The target is an AB hydrolase-1 domain-containing protein: MQISEQLYTEHRINVNGLNIHYTDWGNPDLPHMFLAHGSVANAFYWDLVAPDFRDKYHIVAVTARGRAKSDYATDGSYETEDYVQDFRELTLALGMDKLTYIGQSMGGKIGMTYAAVYPDQVERMVLVDIGGEGTGAPSGDPKEVSPRGLQ

The starting design is a 79-residue minibinder: MANLFIQINIRLDDDDDDDYELDVKFNNNDDDDDDDEELEEFIQIAKSAIKLKMREIMGKDKLEKLGDDFYEKVMEQLQ

Folding the sequences together gives this model.
Amino acid sequence: MQISEQLYTEHRINVNGLNIHYTDWGNPDLPHMFLAHGSVANAFYWDLVAPDFRDKYHIVAVTARGRAKSDYATDGSYETEDYVQDFRELTLALGMDKLTYIGQSMGGKIGMTYAAVYPDQVERMVLVDIGGEGTGAPSGDPKEVSPRGLQ
Amino acid sequence: MANLFIQINIRLDDDDDDDYELDVKFNNNDDDDDDDEELEEFIQIAKSAIKLKMREIMGKDKLEKLGDDFYEKVMEQLQ
Repeated sequence: MQISEQLYTEHRINVNGLNIHYTDWGNPDLPHMFLAHGSVANAFYWDLVAPDFRDKYHIVAVTARGRAKSDYATDGSYETEDYVQDFRELTLALGMDKLTYIGQSMGGKIGMTYAAVYPDQVERMVLVDIGGEGTGAPSGDPKEVSPRGLQ
Repeated sequence: MANLFIQINIRLDDDDDDDYELDVKFNNNDDDDDDDEELEEFIQIAKSAIKLKMREIMGKDKLEKLGDDFYEKVMEQLQ
């Protein structure tokens, strides 16, 4: 059976008490790159970009808690620190002691805090569109989204 | 602190979907001799990321101009 047309594998790992889904684009000996999607997305958001860079980077794209194939936090734990802890445990479990962090919207806001708390792990960073709305509420979570600090 | 940092924010005009404001913050704290190819690759990754974000909002022509505008803004900060 051939699966050569699919360039990634899918995984789940228990971190911070939740099973968190991620895609792995292979080449694990290459420099690590960690991709974090926005509030209304998942790991597959990056599917149009990762193929172009997987020959130079070991790319891992996470699905944040409360989205798609990752566990829902039934206790309502959706603060920035909760996401940061998920991502920290995930990246360490994957041996990503040093990484490039790419975050879009929510994932970029998480990345700001992540890099402040774990500066030695984050070698390079791209933050896309983090000055707008789309604050940390998960897709499909009945909890209403209110811009933090504005409401 | 990251050795290489790009932050990209884009705001669309409320009354005209064809207009946008692009703000790029670029910081290169890596003062070693990393080759220009590595830096260029990082910039291309960032360009792809902002175009991906805007893919569902902008037409193809506007998306290409956005990519060009982004690249130009980064190059201005490199001198």

The site has two parts. A binder strand pairs, backbone to backbone, with the target strand running from R124 to I130. Beside it, a binder helix covers a largely hydrophobic surface that includes the target's Y45, L48, V49, F53 and V126. Every structure and effect on binding described here is computed, not measured.

Would you expect Q7M/I8M to destabilise the complex? In the binder strand, Q7 rests against the target's L127 and I130, while I8 forms backbone hydrogen bonds with L127 and D129. Yes, the complex is predicted to be much less stable. Both methionines keep those contacts, but the binder helix loses contacts with the target's Y45, V126 and V128. The new side chains may disturb how the helix sits beside the strand.

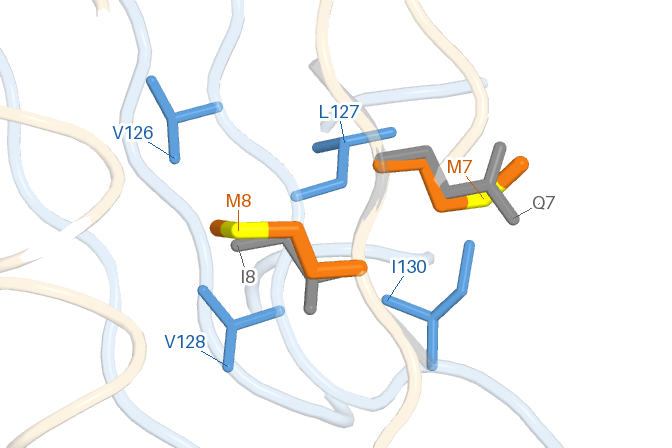
Q7M/I8M beside the target's V126, L127, V128 and I130, with old side chains in gray, new ones in orange and target residues in blue. The close-ups each come from a single predicted structure, whose polar contacts are dashed; the description keeps to bonds found in a majority of the models.

Does I8M/R55W strengthen the modelled hold on the target? This step pairs the same I8 mutation with a change to helix residue R55, which leans on the target's L48. No, predicted binding gets far weaker. No reliable bound arrangement emerges, and either mutation could be responsible.

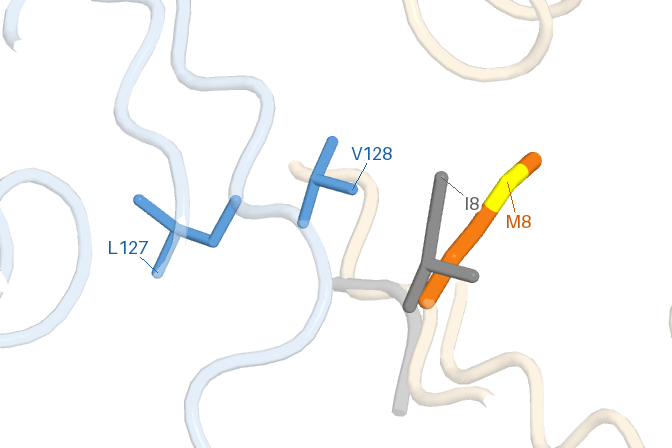
I8M near the target's L127 and V128.

Does I6E/E38D gain or lose predicted affinity? The binder's I6 pairs with the target backbone at M125 and L127, and its E38 forms a salt bridge with R124. It loses a great deal, and its placement becomes uncertain. A charge in hydrophobic surroundings may be costly, and the shorter aspartate may struggle to reach the arginine.

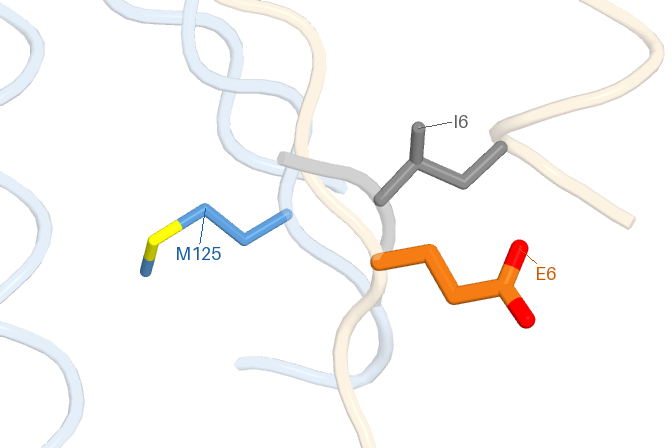
I6E next to the target's M125.

The binder's L4 lies against the target's R124 and pairs with the backbone of M125. Would L4F destabilise the complex? Yes, predicted stability falls. Phenylalanine keeps both contacts, and the binder's E41 even gains a hydrogen bond to the target's Y57, so the contacts do not explain the loss.

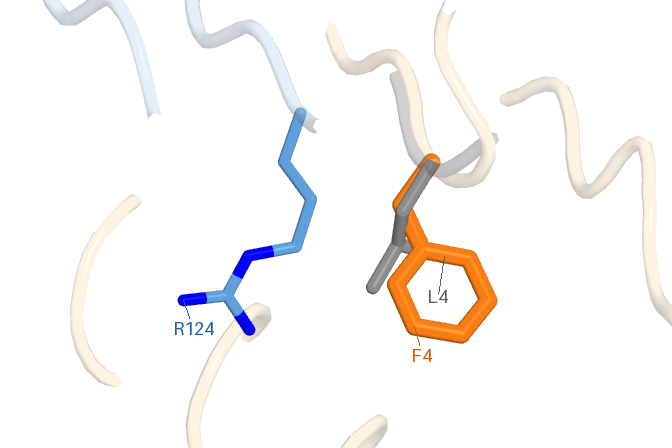
L4F beside the target's R124.

Does I6L/I8R, changing residues that pair with the target's M125, L127 and D129, strengthen predicted binding? No, it weakens sharply, leaving no dependable picture of the complex. Both mutations remove a beta-branched side chain, a shape that favors strands, and arginine may also bring charge into a nonpolar space.

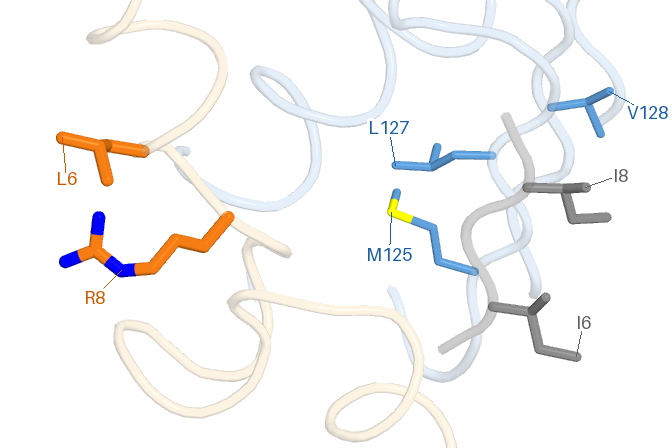
I6L/I8R overlaid on the earlier design's pose, with the target's M125, L127 and V128.

Further along the binder strand, I10 only grazes the target's D129. Is I10S expected to gain or lose affinity? The predicted loss is large. This is despite new hydrogen bonds to D129 and a contact between the binder's I45 and the target's I102. Perhaps these cannot repay the loss of a hydrophobic, strand-favoring residue.

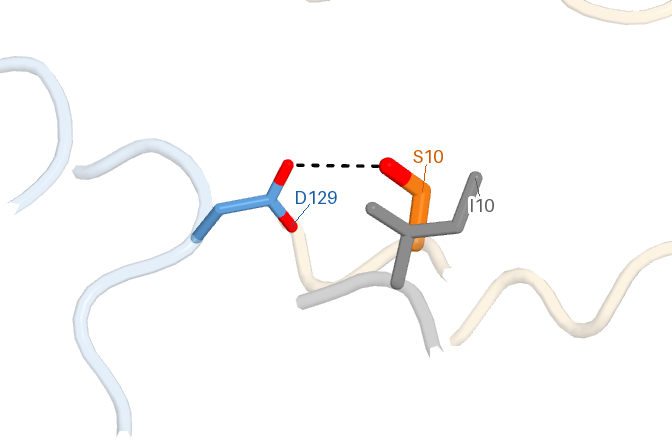
I10S with the target's D129.

Would you expect K53A to destabilise the complex? This lysine in the binder helix touches the target's Q104, V128 and D129, forms a salt bridge with D129 and has a backbone hydrogen bond to Y45. No, the complex is predicted to be stabilised, and this variant becomes the current lead.

Alanine keeps only the bond to Y45, but the binder strand shifts its contacts. I8 now meets the target's V128, and I10 pairs with the D129 backbone and rests on I130. Meanwhile the binder's Q7 leaves I130, and N9 gives up its hydrogen bonds to I130 and G131. Removing the long lysine plausibly lets the strand settle, which may be worth more than the salt bridge.

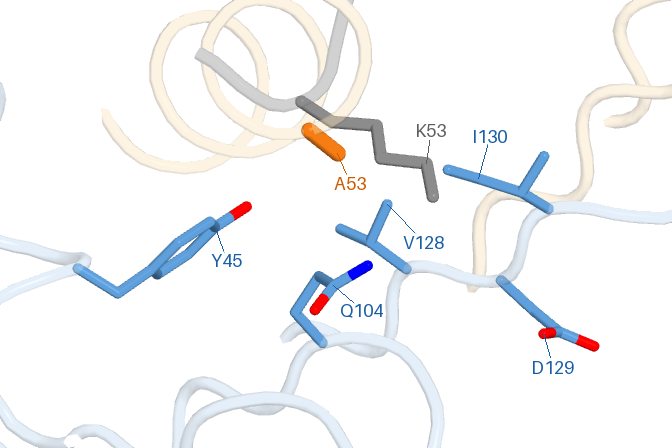
K53A among the target's Y45, Q104, V128, D129 and I130.

Does adding F5P strengthen the modelled hold? In the binder strand, F5 covers the target's M125 and L127. No, predicted binding is much weaker, with no clear docking position. Proline removes the aromatic ring and lacks a backbone amide hydrogen, so it probably harms both packing and strand structure.

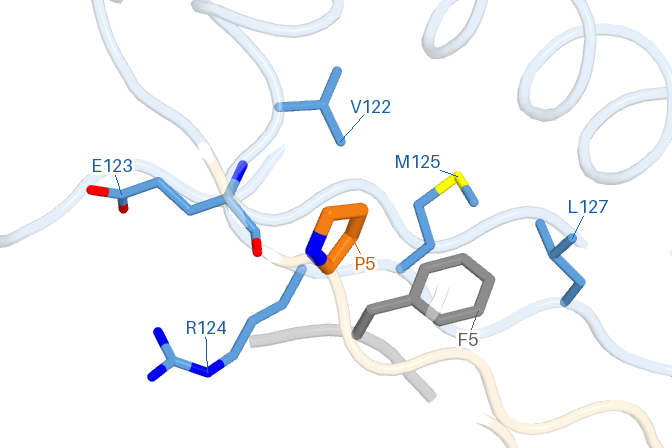
F5P alongside the target's V122 to M125 and L127.

Does M1F/A46M gain or lose predicted affinity? The binder's M1 just brushes the target's P119, while A46 in its helix sits against the target's V126. It loses heavily, and the binder cannot be placed reliably. Methionine may be too large for the space at V126, though this step does not separate the two mutations.

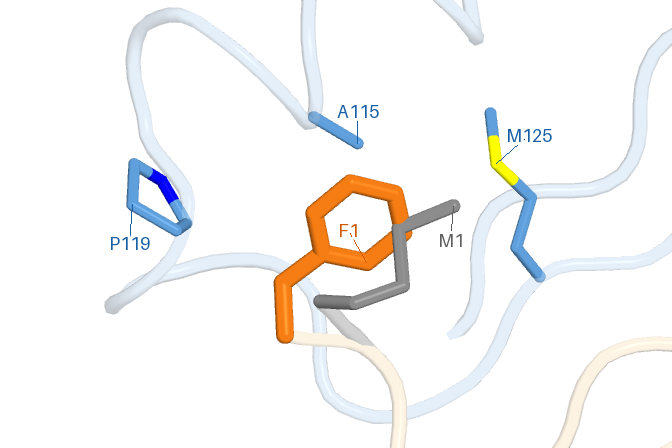
M1F near the target's A115, P119 and M125.

Would R11K/E41D destabilise the complex? The binder's R11 touches the target's G131, and its E41 lies against K56 and Y57, with a salt bridge to the first and a hydrogen bond to the second. No, predicted stability stays about the same, and the pair is not kept. K11 touches G132 instead, and D41 keeps K56 but loses Y57, suggesting that this hydrogen bond is dispensable.

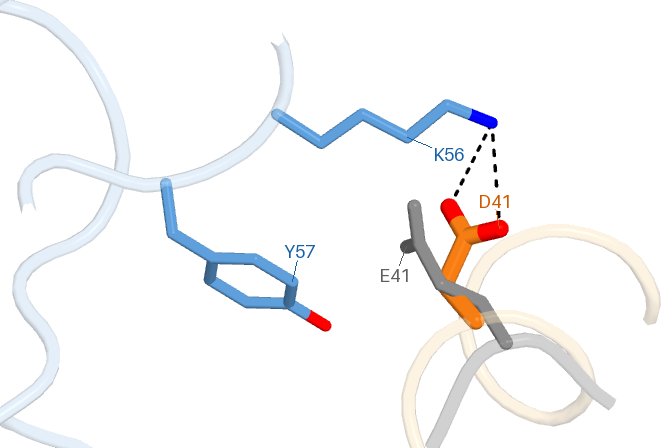
E41D with the target's K56 and Y57.

Does D14T, in a binder loop position with no lasting target contact, strengthen predicted binding? No, it stays roughly where it was, so the current lead stands. Threonine finds no steady partner either, which probably explains the indifference.

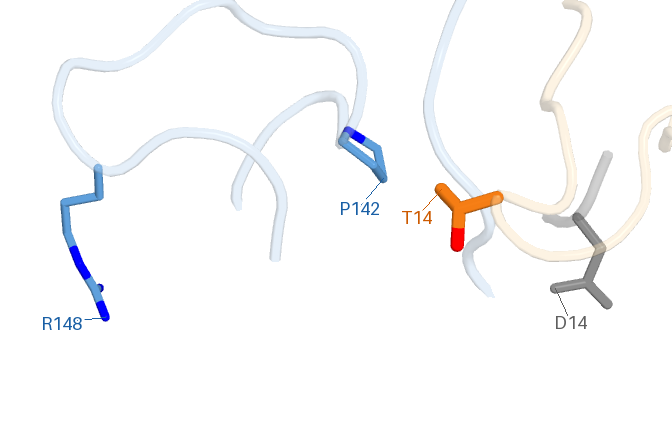
D14T with the target's P142 and R148.

In the current lead, I8 pairs with the target's L127 and D129 and presses on V128. Does I8Y gain or lose predicted affinity? It loses by a wide margin, and the bound arrangement is unresolved. This lone mutation shows that position 8 is sensitive in itself, probably because the space suits a compact, branched side chain better than a bulky ring.

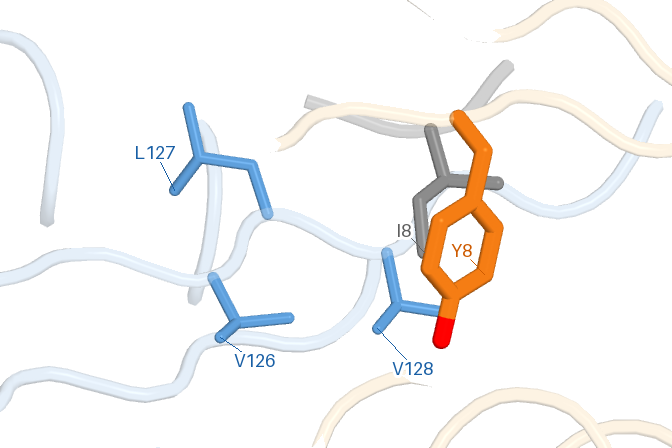
I8Y beside the target's V126, L127 and V128.

Would you expect D14P/Q44A to destabilise the complex? The binder's D14 has no regular partner, and Q44 in its helix only skims the target's F53. No, computed stability is essentially unchanged, and neither mutation is carried forward. Both positions remain peripheral, although the binder's I45 picks up the target's I102.

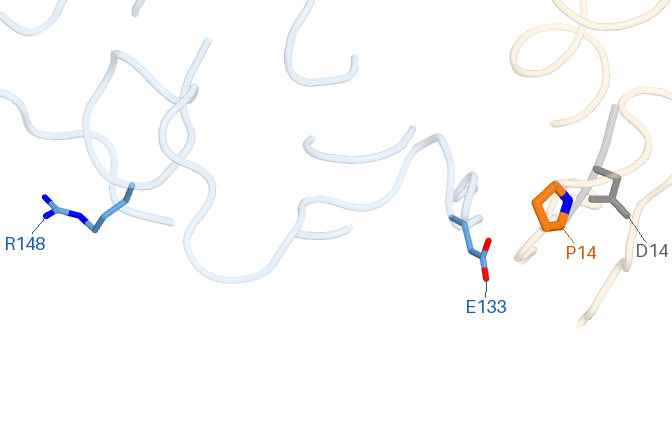
D14P with the target's E133 and R148.

Does A2P/N3K strengthen the modelled hold? Just before the binder strand, A2 touches the target's R124 and N3 pairs with the backbone of E123. Yes, predicted binding strengthens, and both mutations join K53A in the current lead. P2 reaches M125 as well as R124, K3 keeps the backbone bond, and the binder's I45 gains the target's I102. Proline may stiffen the loop and lysine may suit the acidic E123, though no salt bridge appears and neither can be credited alone.

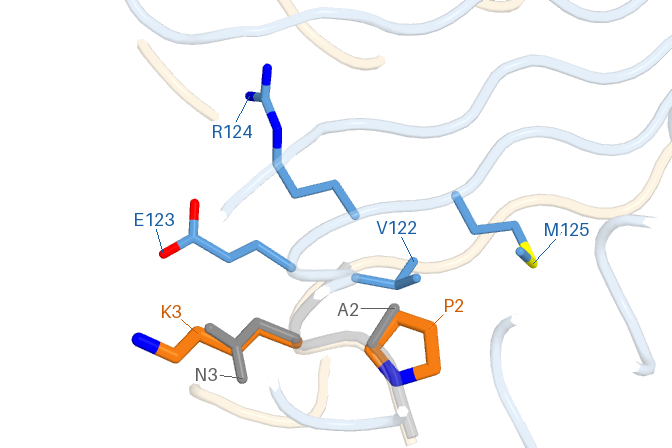
A2P/N3K beside the target's V122, E123, R124 and M125.

Does I8Q/E38W gain or lose predicted affinity? It replaces the binder strand residue lying on the target's V128 and the helix residue bridging to R124. It loses severely, with no trustworthy placement. Glutamine is polar and not beta-branched, and tryptophan cannot form a salt bridge, so both may contribute.

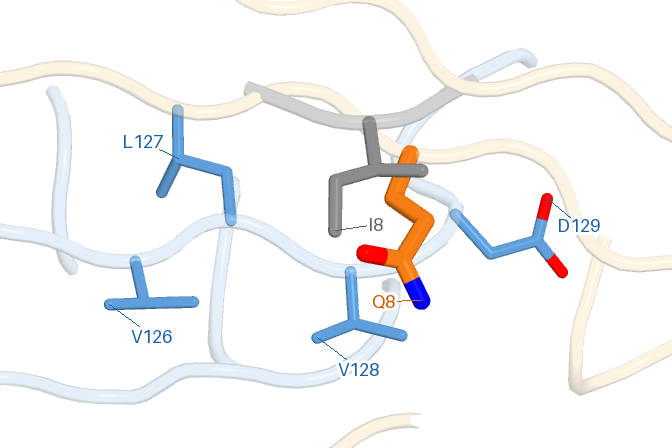
I8Q near the target's V126 to D129.

The binder's I10 now pairs with the target backbone at D129 and G131 and rests on I130. Would I10V destabilise the complex? No, predicted stability is about the same, and isoleucine stays. Valine retains only the D129 pairing. Its hydrophobic, beta-branched shape may supply what serine lacks, although serine is tested in an earlier design.

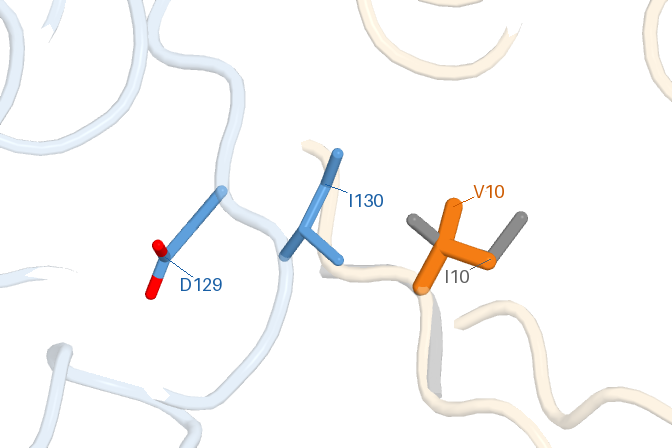
I10V with the target's D129 and I130.

Does F42W strengthen predicted binding? From the binder helix, F42 sits on the target's R124, M125 and V126. No, binding is predicted to be far weaker. Tryptophan keeps R124 but trades M125 and V126 for the target's M33, Y57 and T100, while the binder's I45 loses I102. The larger ring apparently cannot fit where phenylalanine does.

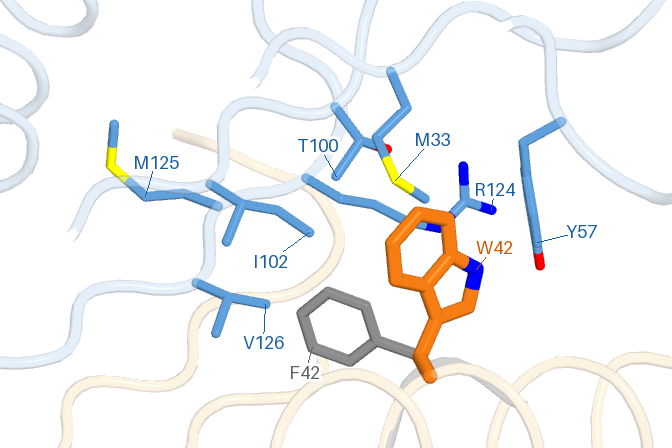
F42W among the target's M33, Y57, T100, I102 and R124 to V126.

The best design overall carries A2P/N3K/K53A: MPKLFIQINIRLDDDDDDDYELDVKFNNNDDDDDDDEELEEFIQIAKSAIKLAMREIMGKDKLEKLGDDFYEKVMEQLQ

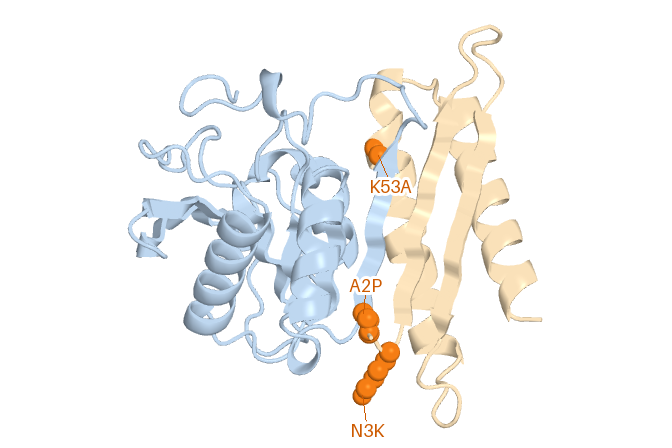
The whole final complex, with the target in pale blue, the binder in pale orange and side chains that differ from the start as orange spheres.

The predictions favor a binder whose positions 3, 4, 6, 8 and 10 pair with the target backbone from E123 to G131. That stretch does best with leucine at 4, phenylalanine at 5, isoleucines at 6 and 8, and isoleucine or valine at 10, preceded by proline and lysine together at 2 and 3.

On the binder helix, the favored design sets F42 and a small A46 against the target's V126, and prefers alanine to lysine at 53. It keeps acids at 38 and 41 opposite the target's R124 and K56. The binder's I45, S48 and L52 cover the hydrophobic surface, though no step tests them, while positions 14 and 44 tolerate the changes tried.

The predictions argue against proline within the strand, polar or charged replacements for its isoleucines, and larger side chains at 4, 8 or 42. On this target, a well-seated strand appears to matter more than an extra hydrogen bond or salt bridge.